# Designing a nanobody against a Pseudomonas DUF2945 protein

The site on this DUF2945 domain-containing protein, from an unclassified Pseudomonas, mixes charged, polar and oily side chains. A binder must cover the oily ones while replacing the hydrogen bonds that the others make with water. No experimental measurements are involved: every structure and binding effect here is a computational prediction.

Target sequence: MAHAFKVGDHVRWNSDVGHVVGVVTKVHIKDTEFMGRHRPASKDAPQYEVKSDKTGHLALHKEEALEKVRA

Starting nanobody: QVQLQESGGGLVAAGGSLRLSCAASGNVSRILIMGWYRQAPGKERELVASIDSDGDTVYADSVKGRFTISRDNAKNTVYLAMASLKPEDTAVYYCAAAYDLDYSGDDDDPDYEEYWGQGTQVTVSS

In silico complex, binder last:
Amino acid sequence: MAHAFKVGDHVRWNSDVGHVVGVVTKVHIKDTEFMGRHRPASKDAPQYEVKSDKTGHLALHKEEALEKVRA
Amino acid sequence: QVQLQESGGGLVAAGGSLRLSCAASGNVSRILIMGWYRQAPGKERELVASIDSDGDTVYADSVKGRFTISRDNAKNTVYLAMASLKPEDTAVYYCAAAYDLDYSGDDDDPDYEEYWGQGTQVTVSS
């Protein structure tokens, strides 16, 4: 039941431009909102906010979309 | 990836009108939602309005009845028509987009990337 990732972890995910690497900046264990739309989150199914190393863009991902990398 | 470019900000007298534009370029077919946030000095950034690909809109209570968001799919541009402007509407207005990163297509709750414009100043004089 522990989260697979925590704030500060280096991770990789898939984007239009291929695999992108970055860092977890926030772990949402409660529902979150963007642009007036709810995003479900819980302790068992968290949503991870990540920031791209290359662009600085933020993204929101479920656990299965992320891979931990050894920075 | 997409790029967002705002335009249309400026100085306007109270009671006046402005229309903001946000043109999207790049892989625009992946945009789930576009909209506007604003940030006044010393305040948190707040949602103003959003519109999704189905045309469904959300508005902040403070702007309902005065602001209208719309989308021109041929130009990949969203507009914020602002009427009956008040000094408290003074802020930097940011275009924002939720960009779909979920290639499966079956998820009700897709992964996304946040895109933001650089902001355009709106100043409403009393």
């Amino acid at each position: 039941m522990a989260h697979a990732f925590k704030v500060g972890d280096h991770v990789r995910w898939n984007s239009d431009v291929g695999h992108v690497v970055g860092v977890v900046t926030k772990v949402h264990i409660k529902d979150t909102e963007f642009m007036g739309r709810h995003r479900p989150a819980s302790k068992d199914a968290p949503q991870y906010e990540v920031k791209s190393d290359k662009t600085g863009h933020l993204a929101l991902h479920k656990e299965e979309a992320l891979e931990k990398v050894r920075a | 990836q997409v790029q967002l470019q705002e335009s249309g900000g400026g100085l306007v007298a109270a009671g006046g009108s402005l229309r903001l534009s946000c043109a999207a370029s790049g892989n625009v077919s992946r945009i789930l939602i576009m909209g506007w946030y604003r940030q006044a000095p010393g305040k948190e950034r707040e949602l103003v309005a959003s519109i999704d690909s189905d045309g469904d809109t959300v508005y902040a209570d403070s702007v309902k009845g005065r602001f209208t968001i719309s989308r021109d799919n041929a130009k990949n541009t969203v507009y914020l028509a602002m009427a009956s402007l008040k000094p408290e509407d003074t802020a930097v207005y940011y275009c924002a987009a939720a960009y779909d990163l979920d290639y499966s297509g079956d998820d009700d709750d897709p992964d996304y990337e946040e895109y933001w414009g650089q902001g355009t100043q709106v100043t409403v004089s009393s």

Residues are numbered sequentially along each chain, not by an antibody scheme. All edits are to the binder, which begins without a reliably predicted placement on the target.

## Round 1

The edits are serine 50 to phenylalanine and aspartate 52 to tyrosine in CDR2, with aspartate 107 to glutamine in CDR3. The variant ranks worse. Its placement stays uncertain, so contacts cannot explain why.

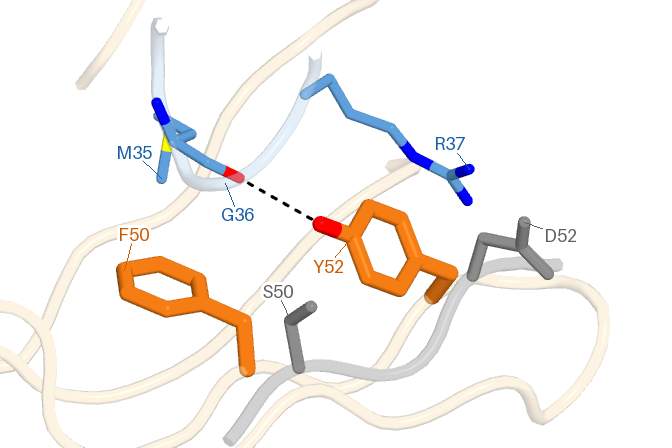
Serine 50 to phenylalanine and aspartate 52 to tyrosine near target Met35, Gly36 and Arg37, with old side chains gray, new ones orange and target residues blue. In every panel, a dashed line is a polar contact in that particular model; the text follows the consensus of the predictions, so the two can differ.

## Round 2

Glycine 35 to threonine adds bulk in CDR1, while serine 50 to alanine removes a hydroxyl. The pair is predicted to be harmful, and no dependable interface appears.

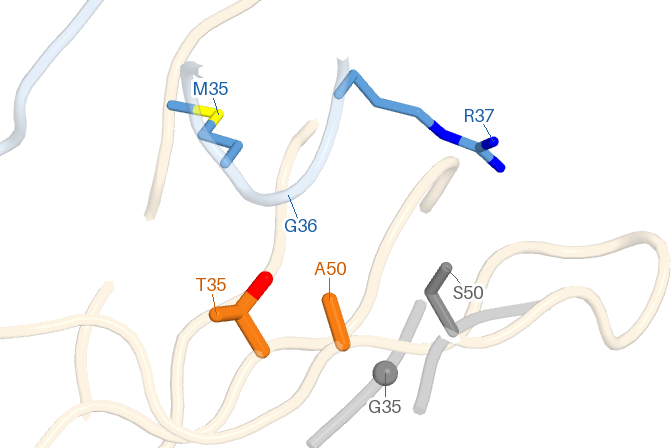
Serine 50 to alanine and glycine 35 to threonine near target Met35, Gly36 and Arg37.

## Round 3

Arginine 30 to lysine keeps a positive charge in CDR1, and aspartate 52 to glutamine removes a negative one. Predicted affinity decreases, again without trustworthy contacts to interpret.

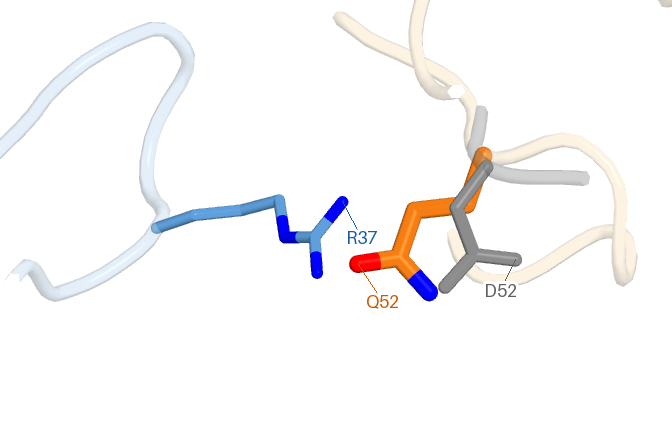
Aspartate 52 to glutamine beside target Arg37.

## Round 4

CDR3 takes two conservative edits, aspartate 109 to glutamate and tyrosine 115 to phenylalanine. The result is a predicted loss, with the binder's position still unresolved.

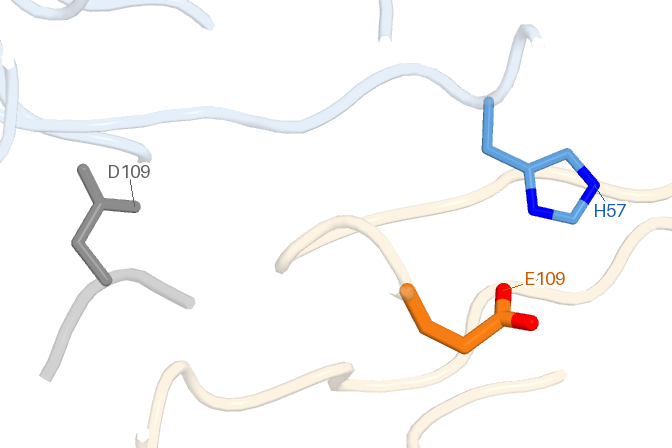
Aspartate 109 to glutamate with target His57, the old binder overlaid on the new pose.

## Round 5

Asparagine 27 to glutamate, aspartate 52 to glutamate and tyrosine 99 to lysine put a different charged side chain in each CDR. This ranks worse and offers no clear binding mode. The starting sequence remains the best design so far.

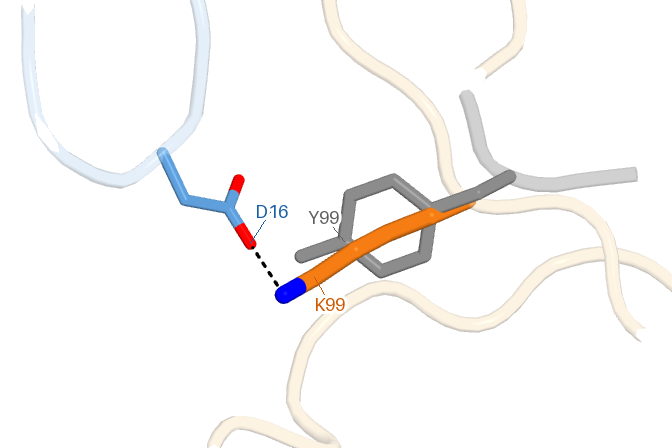
Tyrosine 99 to lysine beside target Asp16.

## Round 6

Isoleucine 33 to phenylalanine enlarges a CDR1 side chain, while aspartate 107 to serine and aspartate 109 to asparagine neutralize two CDR3 acids. The modelled interaction gets stronger, and all three edits carry forward.

A credible complex now emerges. Binder Phe33 rests against target Met35 and Arg37. Binder Asn109 hydrogen-bonds to target Arg39, touches Pro40 and makes a backbone hydrogen bond with Lys62, whereas binder Ser107 finds no lasting partner. The aromatic ring and reduced repulsion within the acidic loop may both help, but their effects are not separated.

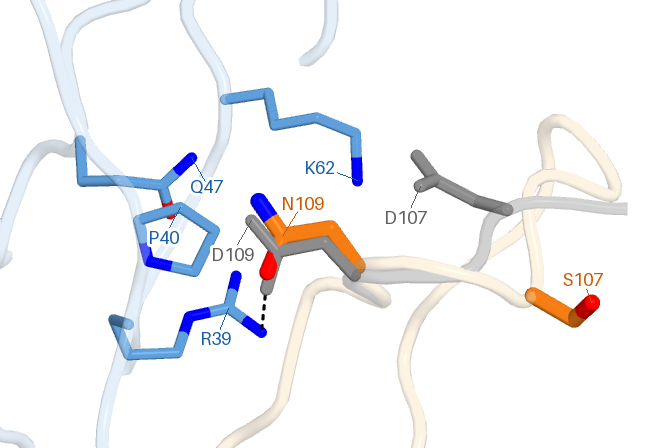
Aspartate 109 to asparagine and aspartate 107 to serine with target Arg39, Pro40, Gln47 and Lys62.

## Round 7

The edits are serine 50 to leucine and aspartate 111 to threonine. The serine hydrogen-bonds with target Arg37; the aspartate hydrogen-bonds to target His61 and the Lys62 backbone, and forms a salt bridge with Lys62.

Predicted affinity decreases sharply, and the placement becomes unreliable. Leucine has no hydroxyl and threonine no charge, so two polar attachments are probably compromised together.

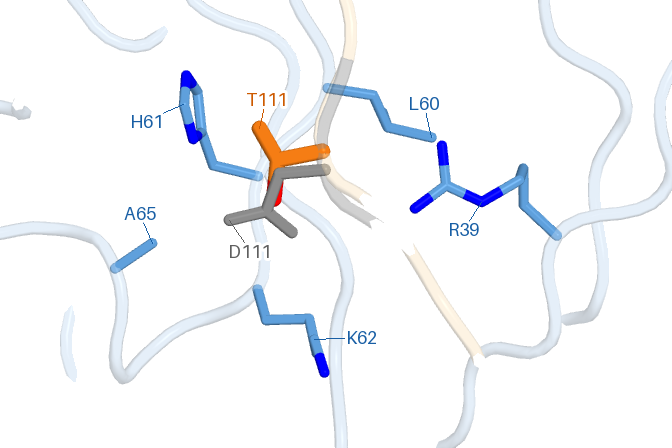
Aspartate 111 to threonine among target Arg39, Leu60, His61, Lys62 and Ala65.

## Round 8

Serine 50 to leucine returns, now with glutamate 114 to isoleucine in CDR3. The glutamate touches target Met35 and Leu58, hydrogen-bonding to the Leu58 backbone through both its side chain and its main chain.

This is a predicted loss, though the complex holds. Binder Ile114 keeps the main-chain bond and meets target Phe34 and Met35. Binder Leu50 touches target Gly36 and Arg37 without hydrogen bonding, and binder Asp56 loses its salt bridge to that arginine. Disrupting this polar cluster may outweigh new contacts elsewhere. The larger loss in round 7 also suggests that binder Asp111 matters.

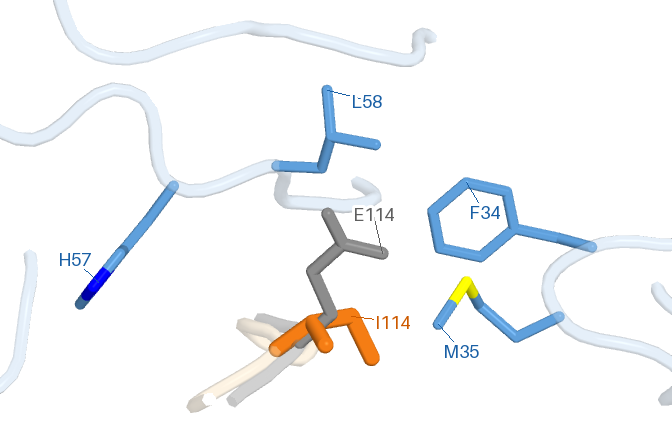
Glutamate 114 to isoleucine near target Phe34, Met35, His57 and Leu58.

## Round 9

Tyrosine 103 to tryptophan and glutamate 113 to aspartate both alter CDR3. The tyrosine hydrogen-bonds to target Asp16, while the glutamate hydrogen-bonds to target His57 and touches Ala59.

The variant ranks far worse and cannot be placed reliably. The shorter acid may fall short of the histidine, or the larger ring may fit poorly.

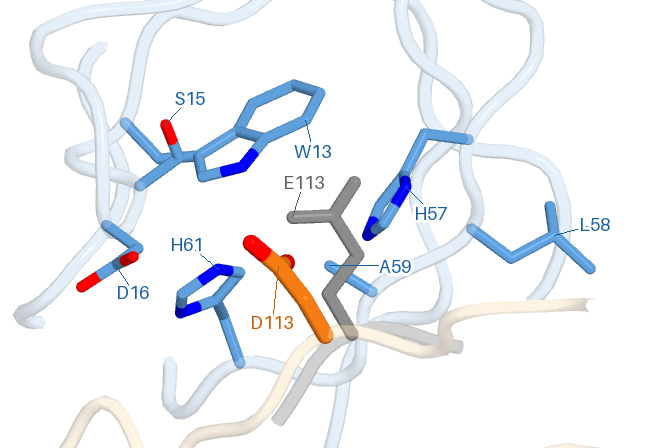
Glutamate 113 to aspartate near target Asp16, His57, Ala59 and His61.

## Round 10

This round combines serine 50 to glycine, tyrosine 103 to glutamine and aspartate 106 to tyrosine. The first two residues hydrogen-bond to target Arg37 and Asp16 respectively; the third only grazes target Lys62.

The modelled interaction gets much weaker, leaving no defined complex. Losing the two hydroxyl groups is a plausible cause, though the added ring could contribute.

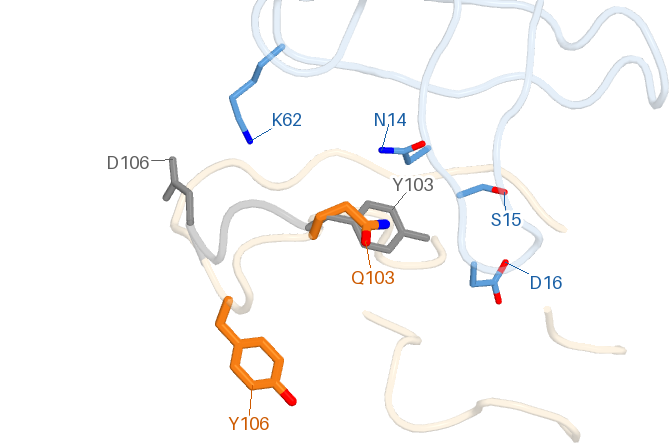
Tyrosine 103 to glutamine and aspartate 106 to tyrosine near target Asn14, Ser15, Asp16 and Lys62.

## Round 11

Tyrosine 99 to phenylalanine removes a hydroxyl bonded to target Asp16. With it comes glutamate 114 to isoleucine, beside target Met35 and Leu58. The pair is predicted to be helpful and joins the best design so far.

Binder Phe99 still lies against target Asp16. Binder Ile114 keeps the main-chain bond to target Leu58 and contacts Phe34, which binder Phe33 and Tyr37 now also reach. An oily side chain probably suits this patch better than an acid, which would point to leucine 50 as the liability in round 8.

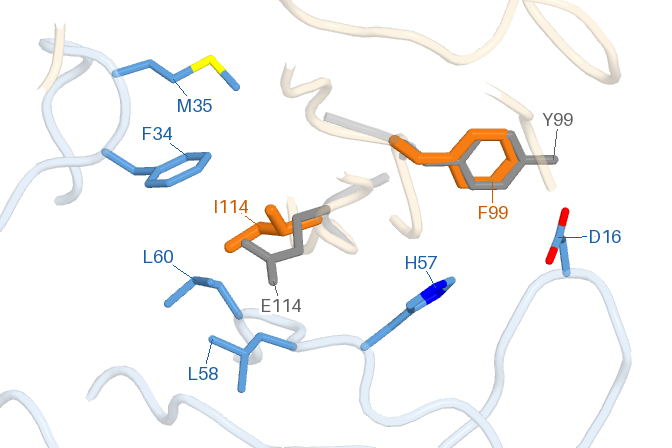
Glutamate 114 to isoleucine and tyrosine 99 to phenylalanine with target Asp16, Phe34, Met35 and Leu58.

## Round 12

The edits are glycine 35 to arginine, aspartate 111 to alanine and tyrosine 112 to isoleucine. The glycine just brushes target Met35, and the aspartate engages target His61 and Lys62. The tyrosine lies against target Phe34, Arg39 and Leu60, pairing with the Leu60 backbone.

A large predicted loss follows, with no dependable placement. Crowding, the missing charge or the missing ring could each be responsible.

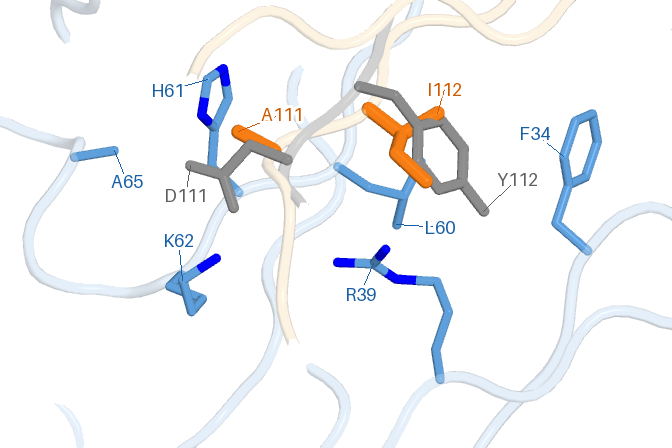
Tyrosine 112 to isoleucine and aspartate 111 to alanine near target Phe34, Arg39, Leu60, His61 and Lys62, overlaid on the earlier design's pose.

## Round 13

Aspartate 52 to tyrosine replaces a salt-bridge partner of target Arg37, and isoleucine 114 to tyrosine enlarges the side chain against target Phe34.

Predicted affinity decreases steeply, and the binding mode becomes uncertain. A ring cannot replace the charge pair, and position 114 may lack room for one.

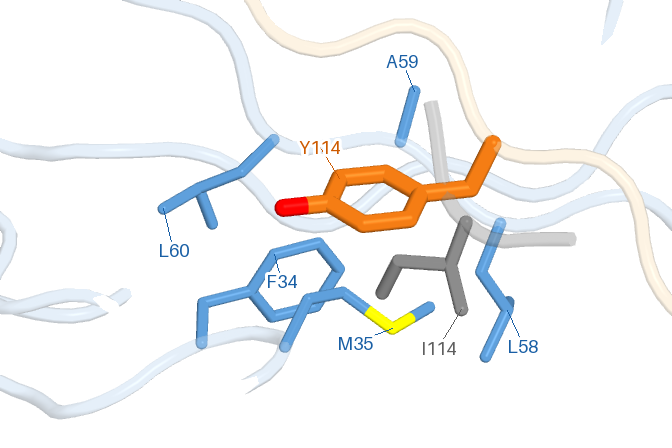
Isoleucine 114 to tyrosine near target Phe34, Met35, Leu58 and Leu60.

## Round 14

Threonine 57 to glutamate changes a CDR2 residue in faint contact with target Arg37. Aspartate 111 to glycine removes the side chain bonded to target His61 and Lys62.

The variant ranks far worse, although it still docks. Binder Glu57 makes no persistent contact, and binder Gly111 only skims target Arg39, Leu60 and His61. The vanished salt bridge and hydrogen bonds are the likeliest explanation, consistent with rounds 7 and 12.

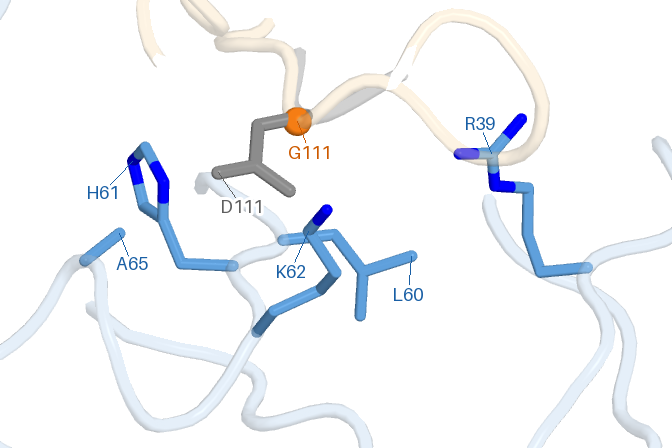
Aspartate 111 to glycine among target Arg39, Leu60, His61, Lys62 and Ala65.

## Round 15

The edits are serine 50 to lysine and phenylalanine 99 to valine. The serine hydrogen-bonds to target Arg37 and the Met35 backbone, and the ring rests on target Asp16.

They are predicted to be very harmful, and the model no longer settles on a complex. Lysine probably crowds the site and repels the arginine, while valine offers less surface.

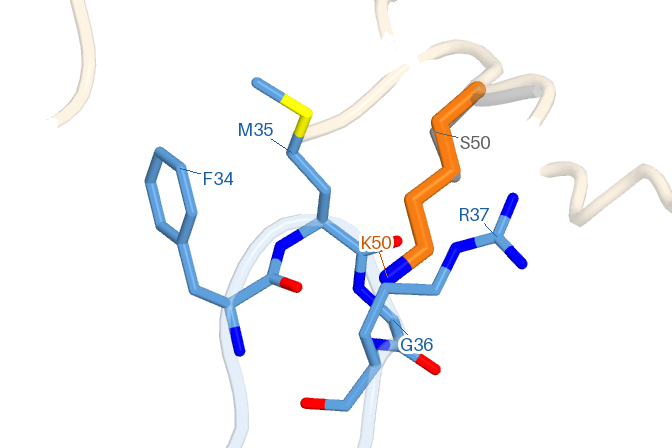
Serine 50 to lysine near target Phe34, Met35, Gly36 and Arg37, overlaid on the earlier design's pose.

## Round 16

Glutamate 113 to lysine reverses the charge of a residue that hydrogen-bonds to target His57 but sits near the like-charged Asp16. Isoleucine 114 to glutamate puts an acid back beside target Phe34.

The modelled interaction gets far weaker, with no trustworthy placement. Any relief of repulsion seems too small to offset disturbing the histidine bond and the oily contact.

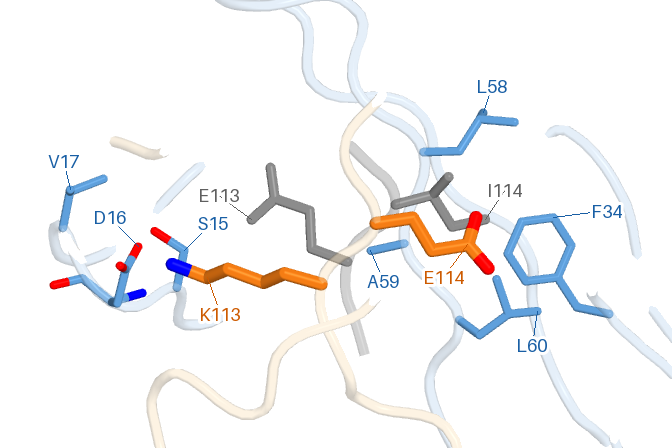
Isoleucine 114 to glutamate and glutamate 113 to lysine near target Asp16, Phe34, Leu58 and Leu60, overlaid on the earlier design's pose.

## Round 17

Phenylalanine 99 to tyrosine restores the hydroxyl beside target Asp16. Proline 110 to leucine changes a CDR3 residue whose only contact is a backbone hydrogen bond to target Arg39. Predicted affinity increases, and both edits are kept.

Binder Tyr99 regains its hydrogen bond. Binder Leu110 retains the backbone bond and nestles against target Arg39, Pro40 and Lys62, probably benefiting from their hydrocarbon portions. Binder Asp108 also gains contact with that lysine, though binder Phe33 and Tyr37 leave target Phe34. Either edit could account for the predicted gain.

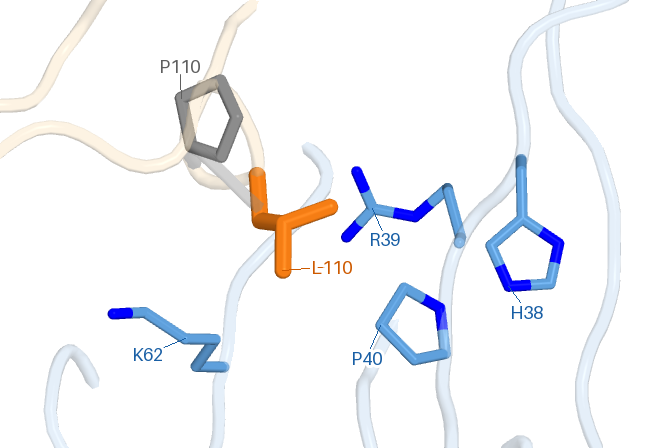
Proline 110 to leucine beside target His38, Arg39, Pro40 and Lys62.

## What this target wants from a binder

The round 17 design is the best overall, ranking far better than the start, with a confidently predicted interface. It differs by Phe33, Ser107, Asn109, Leu110 and Ile114.

Final nanobody: QVQLQESGGGLVAAGGSLRLSCAASGNVSRILFMGWYRQAPGKERELVASIDSDGDTVYADSVKGRFTISRDNAKNTVYLAMASLKPEDTAVYYCAAAYDLDYSGDSDNLDYEIYWGQGTQVTVSS

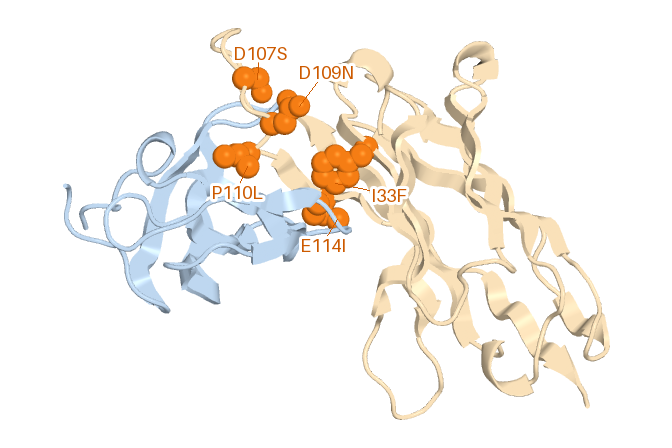
The final complex, with the target pale blue, the binder pale orange and side chains that differ from the start as orange spheres.

The predictions favor a CDR3 that runs along the target's strand, with main-chain bonds from binder Tyr112 to target Leu60 and from binder Ile114 to target Leu58. Beside these, they favor Asp111 for target His61 and Lys62, Glu113 for target His57, and tyrosines at 99 and 103 for target Asp16, although phenylalanine is tolerated at 99.

Target Arg37 is best served in the models by a small hydroxyl at binder position 50, flanked by Asp52 and Asp56. Hydrophobic side chains appear to suit three places: binder Phe33 against target Met35, binder Leu110 against target Pro40, and binder Ile114 against target Phe34, Leu58 and Leu60.

The predictions argue against bulk or positive charge at binder position 50, removing the acid at 52 or 111, shortening or reversing the acid at 113, and placing an acid or a large ring at 114. Because every round combines edits, these preferences are inferred from recurring patterns and contacts.